How can a small protein grip a surface with few charged side chains? This site on a bacterial SRPBCC family protein combines a greasy helix carrying some lysine and arginine, a stretch of strand, and glycine-rich loops. A binder must cover nonpolar surface without stranding polar backbone groups.

Target: MTTLERSIVIKGTAEEIDAITSDGDRLPEWYAGITNATSDDVFPEPGGKVEMKYKSAGITFDMSQTSLENEPAKGGKYKMEGMITGVYESILEPVDEGTRFTLKFDYEMPGGGVGKLVDKLVVERMNAKNLEESLENLKTLVEGK

Starting design, a three-helix minibinder: SEEIVEKRMEQHQKDSFALYKKYGLDTGKPVSPETQKAFEKELKALVIDYLRFLIDYLGSEEAKRLLKALQ

Predicted structure:
């Protein structure tokens, strides 16, 4: 189990940010590596699901996430399934300069002990970079209107 | 240089992810013990090659320790 956490301060309200981040169809607009996403009509409510395509290193994977918890404009938890299995947690916190948006990602690679070495060498770095890029993309999207 | 290291890392990412896909480990569903064993053998070979690159090109002490642990 590997845990990644990144935060960014965005000049916007929690409601403005939540309107984007809770819309599963909009994931390709800001989350790095997602090239296609289709939300069901329940997401972001618990049990709602987003089917997505994730591209990394020239290879496309099918991934999905299921909402576990949702508190509008405060945060949520989402179960990620596919090549990587894990849980995302989003947290929105009002601050003087806008909103601090935090993503936590707890995940595992399949493949036993050798899979853990691939994670240490490659996947953790990739996931950390994707988290950072996604937060910067979201900031640009919200602050650019 | 920095570009050579980055390209080698990207190639390793591509090769390892292709192995996950080849053996059906990209779905989150379990595979047979035989498939798991074949996958781990091939993945280990890729990891050893990448660790040797890191040792040869960067002198990485961490890569030396990991290579010793795999052998």
């Amino acid at each position: 189990m590997t845990t990644l956490e990144r935060s960014i301060v965005i000049k916007g309200t929690a409601e403005e940010i939540d309107a984007i981040t809770s819309d599963g169809d909009r994931l390709p607009e800001w989350y790095a590596g997602i090239t296609n996403a289709t939300s069901d009509d329940v997401f972001p409510e618990p049990g709602g699901k987003v089917e997505m395509k994730y591209k990394s290193a020239g290879i496309t994977f099918d991934m999905s996430q299921t909402s576990l918890e949702n508190e509008p404009a405060k945060g949520g938890k989402y179960k990620m399934e596919g090549m990587i299995t894990g849980v995302y947690e989003s947290i929105l916190e009002p601050v003087d300069e806008g909103t601090r948006f935090t993503l936590k990602f707890d995940y595992e690679m399949p493949g036993g002990g050798v899979g853990k070495l691939v994670d240490k060498l490659v996947v953790e770095r990739m996931n950390a970079k994707n988290l950072e890029e996604s937060l910067e993309n979201l900031k640009t999207l919200v602050e650019g209107k | 240089s920095e570009e050579i290291v980055e390209k080698r890392m990207e190639q390793h990412q591509k090769d390892s992810f292709a192995l996950y896909k080849k053996y059906g480990l990209d779905t989150g569903k379990p595979v047979s013990p035989e498939t798991q064993k074949a996958f781990e053998k091939e993945l280990k070979a890729l990891v050893i090659d990448y660790l040797r690159f890191l040792i040869d090109y960067l002198g990485s002490e961490e890569a030396k320790r990991l290579l010793k642990a795999l052998q």

Nothing here is measured in a laboratory: the structures are predicted, and each effect is judged by a computed score. Every mutant carries replacements in the binder and is compared with the baseline, the best design so far.

## Position 20

Q: What does Y20→N do in helix 1?

A: Predicted affinity decreases sharply. The tyrosine rests against target M83, M109 and P110 and hydrogen-bonds to the P110 backbone. Asparagine is probably too short for either job, and the mutant cannot be placed reliably.

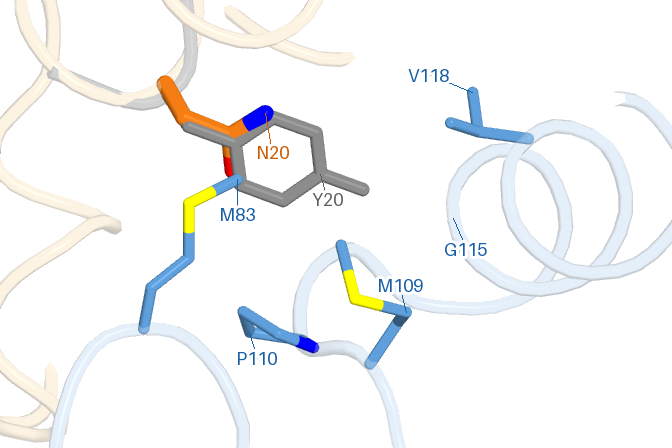
Y20→N overlaid on the baseline pose, with the old side chain gray, the new one orange, and target residues including M83, M109 and P110 blue. Throughout, dashed lines are the polar contacts of just the one model drawn; only those that persist from model to model count as bonds in the text.

## Positions 17, 25 and 40

Q: What about F17→L, L25→V and E40→P together?

A: This mutant is far inferior by the score, and its placement is uncertain. Losing the ring that meets target F61, M83, V123 and M126 may matter, as may putting proline in helix 2, but the effects cannot be separated.

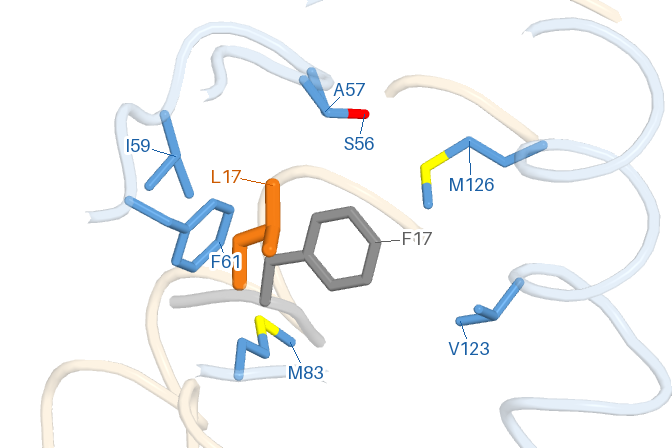
F17→L overlaid on the baseline pose, near target F61, M83, V123 and M126.

## Positions 27 and 51

Q: How do T27→Q and L51→R fare?

A: Predicted affinity decreases, and no dependable complex emerges. Binder T27 only grazes the target, whereas L51 lies against target L121. A charge there may be unwelcome, though neither replacement is tested alone.

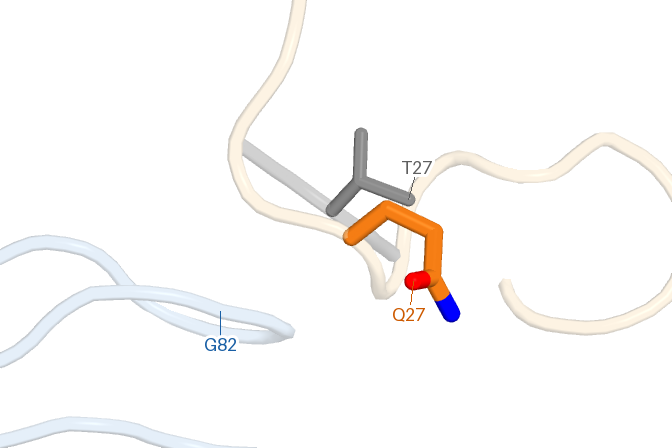
T27→Q beside target G82.

## Position 14

Q: What follows from K14→H in helix 1?

A: Predicted affinity increases, making this the baseline. Lysine hardly reaches target A57 and I59; histidine contacts both and hydrogen-bonds to the A57 backbone. The compact ring seems to seat the helix better, as binder F17 and K21 also reach target I59, and binder E6 pairs with target K129.

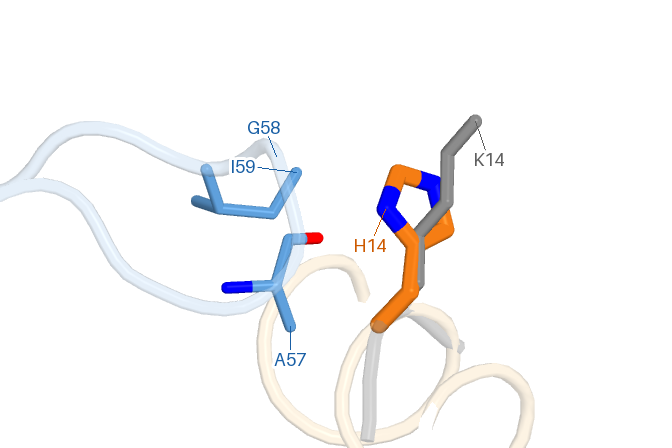
K14→H with target A57, G58 and I59.

## Position 25

Q: What does L25→M do in the binder's loop?

A: Predicted affinity holds steady, so the baseline stays. Methionine sits more fully against target P110 than leucine does, but that contact apparently adds little.

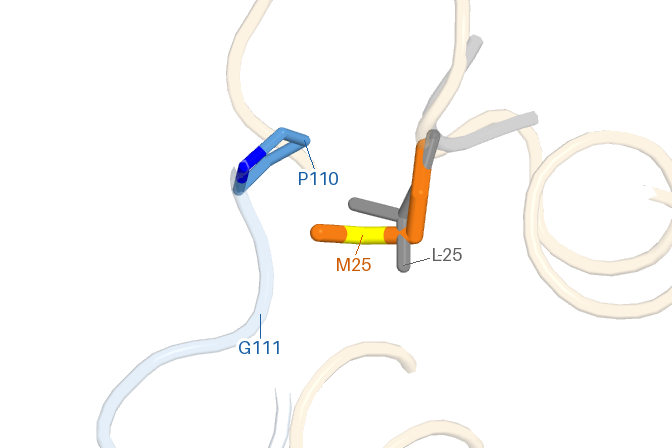
L25→M beside target P110 and G111.

## Position 10

Q: What happens when E10→Q removes a charge?

A: The score is essentially unchanged, and so is the baseline. Both side chains only brush target A57. Binder E6 loses its salt bridge to target K129, and binder H14 its packing against target A57, without evident cost.

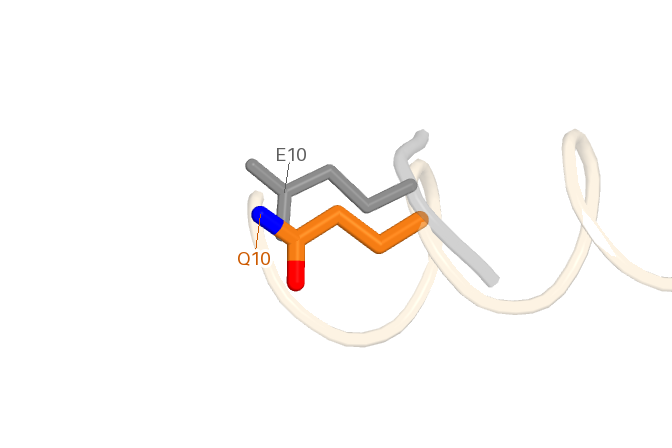
E10→Q, with no target residue near enough to draw.

## Positions 9, 20 and 28

Q: What comes of M9→I, Y20→K and G28→V?

A: Predicted affinity decreases greatly, leaving no trustworthy pose. All three original residues touch the target: M9 at V122 and R125, Y20 around P110, and G28 through a backbone hydrogen bond to G82. The earlier result for Y20→N suggests that losing tyrosine could suffice.

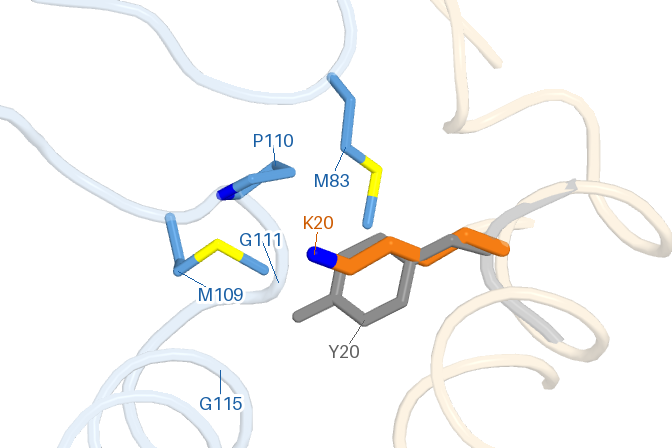
Y20→K overlaid on the baseline pose, near target M83, M109 and P110.

## Positions 10, 13 and 47

Q: And E10→Q combined with Q13→L and V47→T?

A: The mutant is far superior by the score and becomes the baseline. Leucine keeps glutamine's contacts with target V122 and M126 and trades target A57 for V123, while threonine, like valine, meets target L117. Binder E6 and K44 gain target R125 and V114, respectively. Since E10→Q alone is neutral, replacing a polar amide in a greasy patch at position 13 is a plausible cause, though V47→T may contribute.

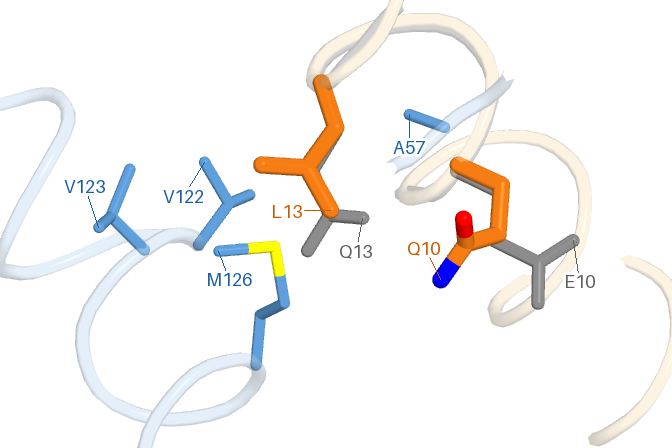
Q13→L and E10→Q with target A57, V122, V123 and M126.

## Position 10 again

Q: How does Q10→H compare?

A: It is level by the score and is not kept. Histidine makes fuller contact with target A57, yet this position seems indifferent among the side chains tried.

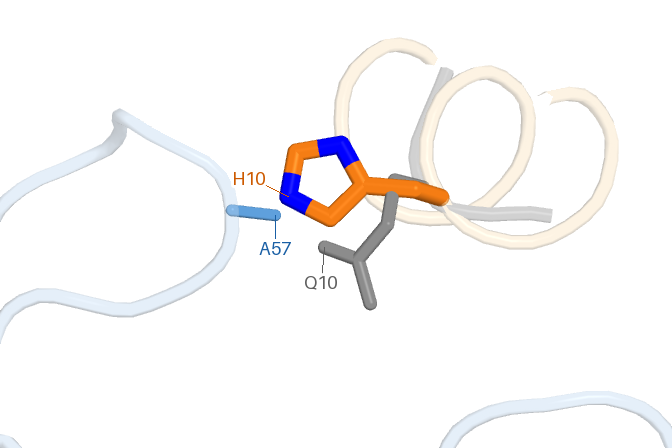
Q10→H beside target A57.

## Positions 13 and 28

Q: What do L13→I and G28→S do?

A: Predicted affinity decreases. Isoleucine touches target A57 instead of V123, while serine still hydrogen-bonds to the target G82 backbone. The different branching may fit less well, or the loop may need glycine's flexibility.

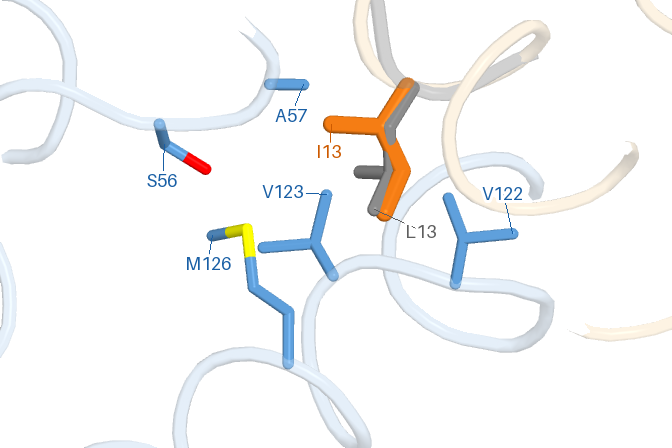
L13→I among target A57, V122, V123 and M126.

## Positions 25 and 51

Q: Where do L25→F and L51→H lead?

A: To a large decrease in predicted affinity. Phenylalanine settles against target P110 and G111, but binder D26 and G28 lose their backbone hydrogen bonds to target M83 and G82. Histidine also gives up leucine's contact with target L121. Either loss could be responsible.

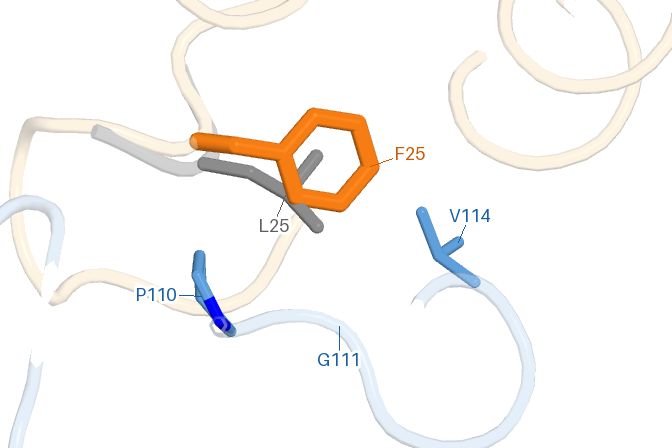
L25→F with target P110, G111 and V114.

## Position 44

Q: What is the effect of K44→V in helix 2?

A: Predicted affinity scarcely moves, and lysine stays. Both residues touch target V114, suggesting that lysine's hydrocarbon stem serves as well as valine.

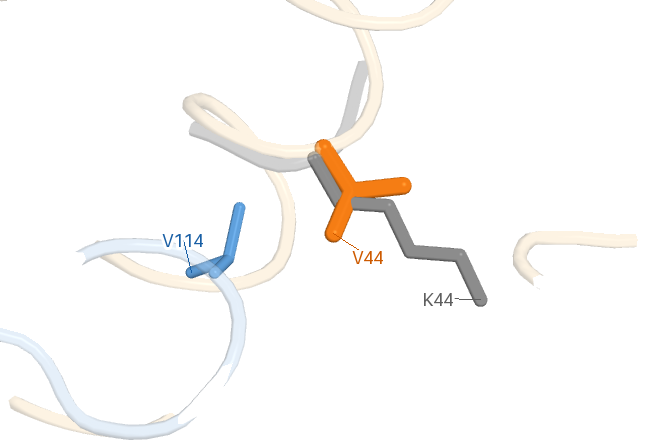
K44→V beside target V114.

## Positions 17, 20 and 70

Q: How do F17→Q, Y20→M and L70→F fare?

A: They are far inferior by the score, with no reliable placement. Both aromatic rings that meet target M83 disappear, probably stripping away much of the nonpolar contact. The change at binder L70, which touches target L117, may also count.

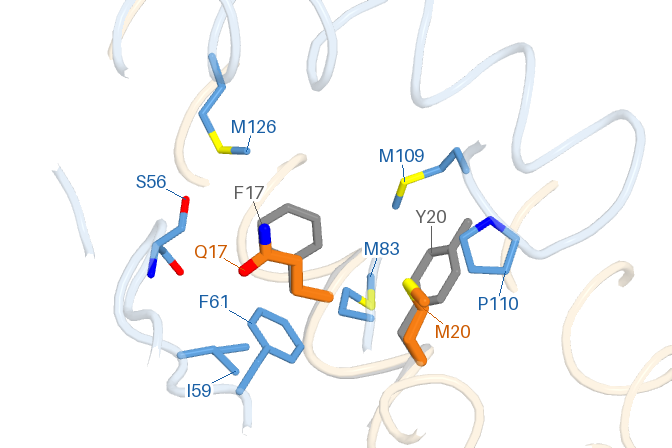
F17→Q and Y20→M overlaid on the baseline pose, near target F61, M83, P110 and M126.

## Position 25 again

Q: What if L25→E puts a charge in the loop?

A: Predicted affinity is about the same, and the baseline stands. Glutamate, like leucine, only skims target M83 and P110, so its charge can presumably stay in water.

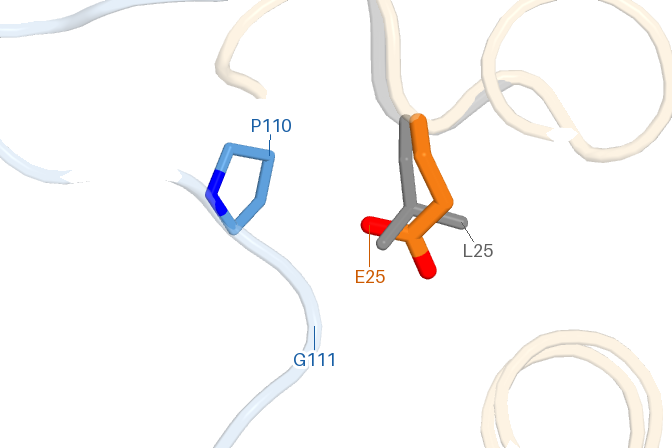
L25→E near target P110 and G111.

## Position 12

Q: What does H12→F do in helix 1?

A: Predicted affinity increases, and the replacement is carried forward. Both rings lie against target V122, but the nonpolar one probably suits valine better. The gain comes even though binder L13 loses contact with target V123.

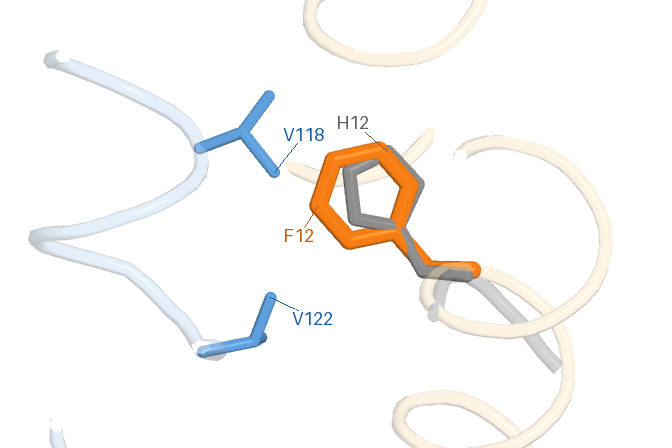
H12→F with target V118 and V122.

## Position 27

Q: And T27→V in the loop?

A: It ties with the baseline by the score and is set aside. Either residue makes only glancing contact with target G82, so the hydroxyl appears dispensable.

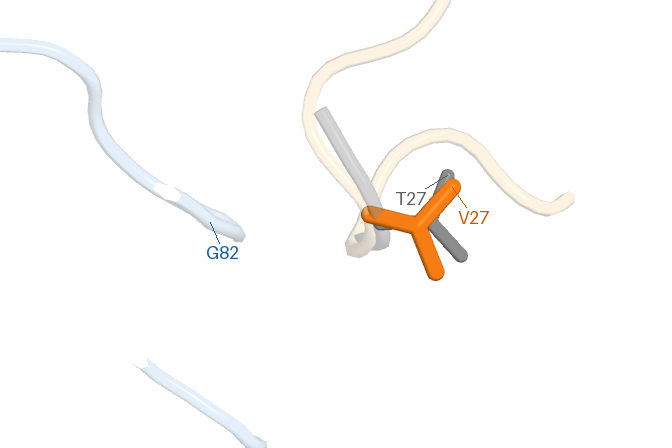
T27→V beside target G82.

## Position 43

Q: What follows from L43→Y in helix 2?

A: Predicted affinity decreases steeply. Tyrosine still meets target V114 and V118, but neighboring contacts rearrange: some form, while binder F39, K44 and Y50 lose target G111, V114 and L121, respectively. The larger ring may push helix 2 out of position.

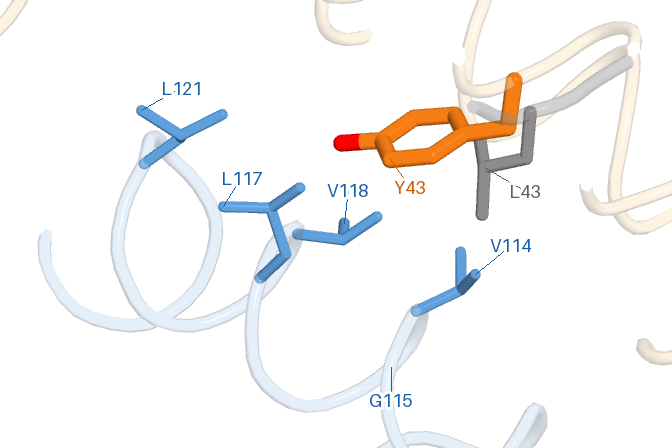
L43→Y among target V114, L117, V118 and L121.

## Positions 9 and 25

Q: What do M9→A and L25→M do together?

A: The mutant is superior by the score and becomes the baseline. Alanine largely withdraws from target V122, and position 25 remains peripheral. Meanwhile binder F12, L13 and E40 gain target L121, V123 and G111, respectively. L25→M is neutral on an earlier baseline, so the smaller residue 9 may be letting helix 1 settle, although it is never tested alone.

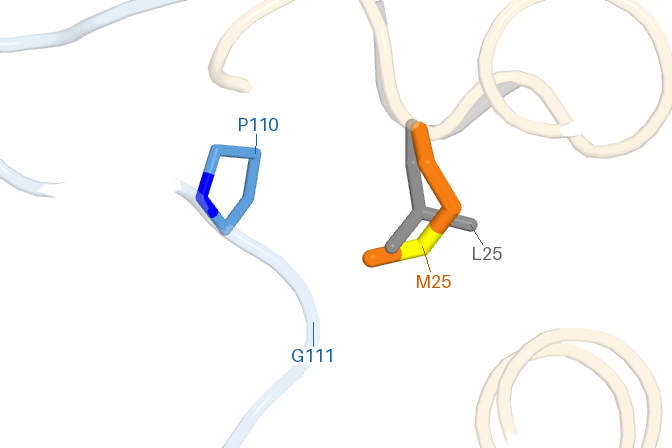
L25→M near target P110 and G111.

## What this target wants

The best design, far superior to the start by the score, carries M9→A, E10→Q, H12→F, Q13→L, K14→H, L25→M and V47→T.

Final design: SEEIVEKRAQQFLHDSFALYKKYGMDTGKPVSPETQKAFEKELKALTIDYLRFLIDYLGSEEAKRLLKALQ

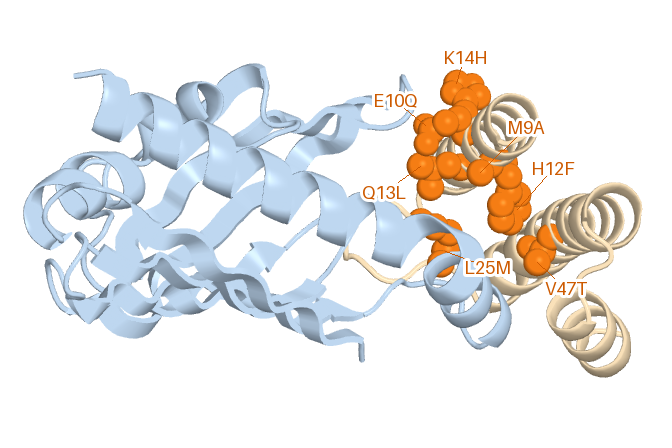
The final complex, with the target pale blue, the binder pale orange, and side chains that differ from the start as orange spheres.

The predictions favor a nonpolar face on binder helix 1: phenylalanine at 12 and probably leucine at 13 against the target helix around V122, with aromatic F17 and Y20 meeting target M83. They also favor hydrogen bonds to the target's backbone, supplied by binder H14, Y20 and K21 and by the main chain of D26 and G28.

On binder helix 2, the preferred designs keep leucines at 43 and 51, covering target V114, V118 and L121. Acidic binder residues E6 and E62 pair with target R125 and K120, though their value is untested. Binder positions 10, 25, 27 and 44 tolerate the single replacements tried, and a small residue may suit position 9.

The predictions argue against removing Y20 or enlarging L43 to tyrosine. Less directly, from combined replacements, they also disfavor losing F17, making position 51 polar, or disturbing the binder's loop around G28.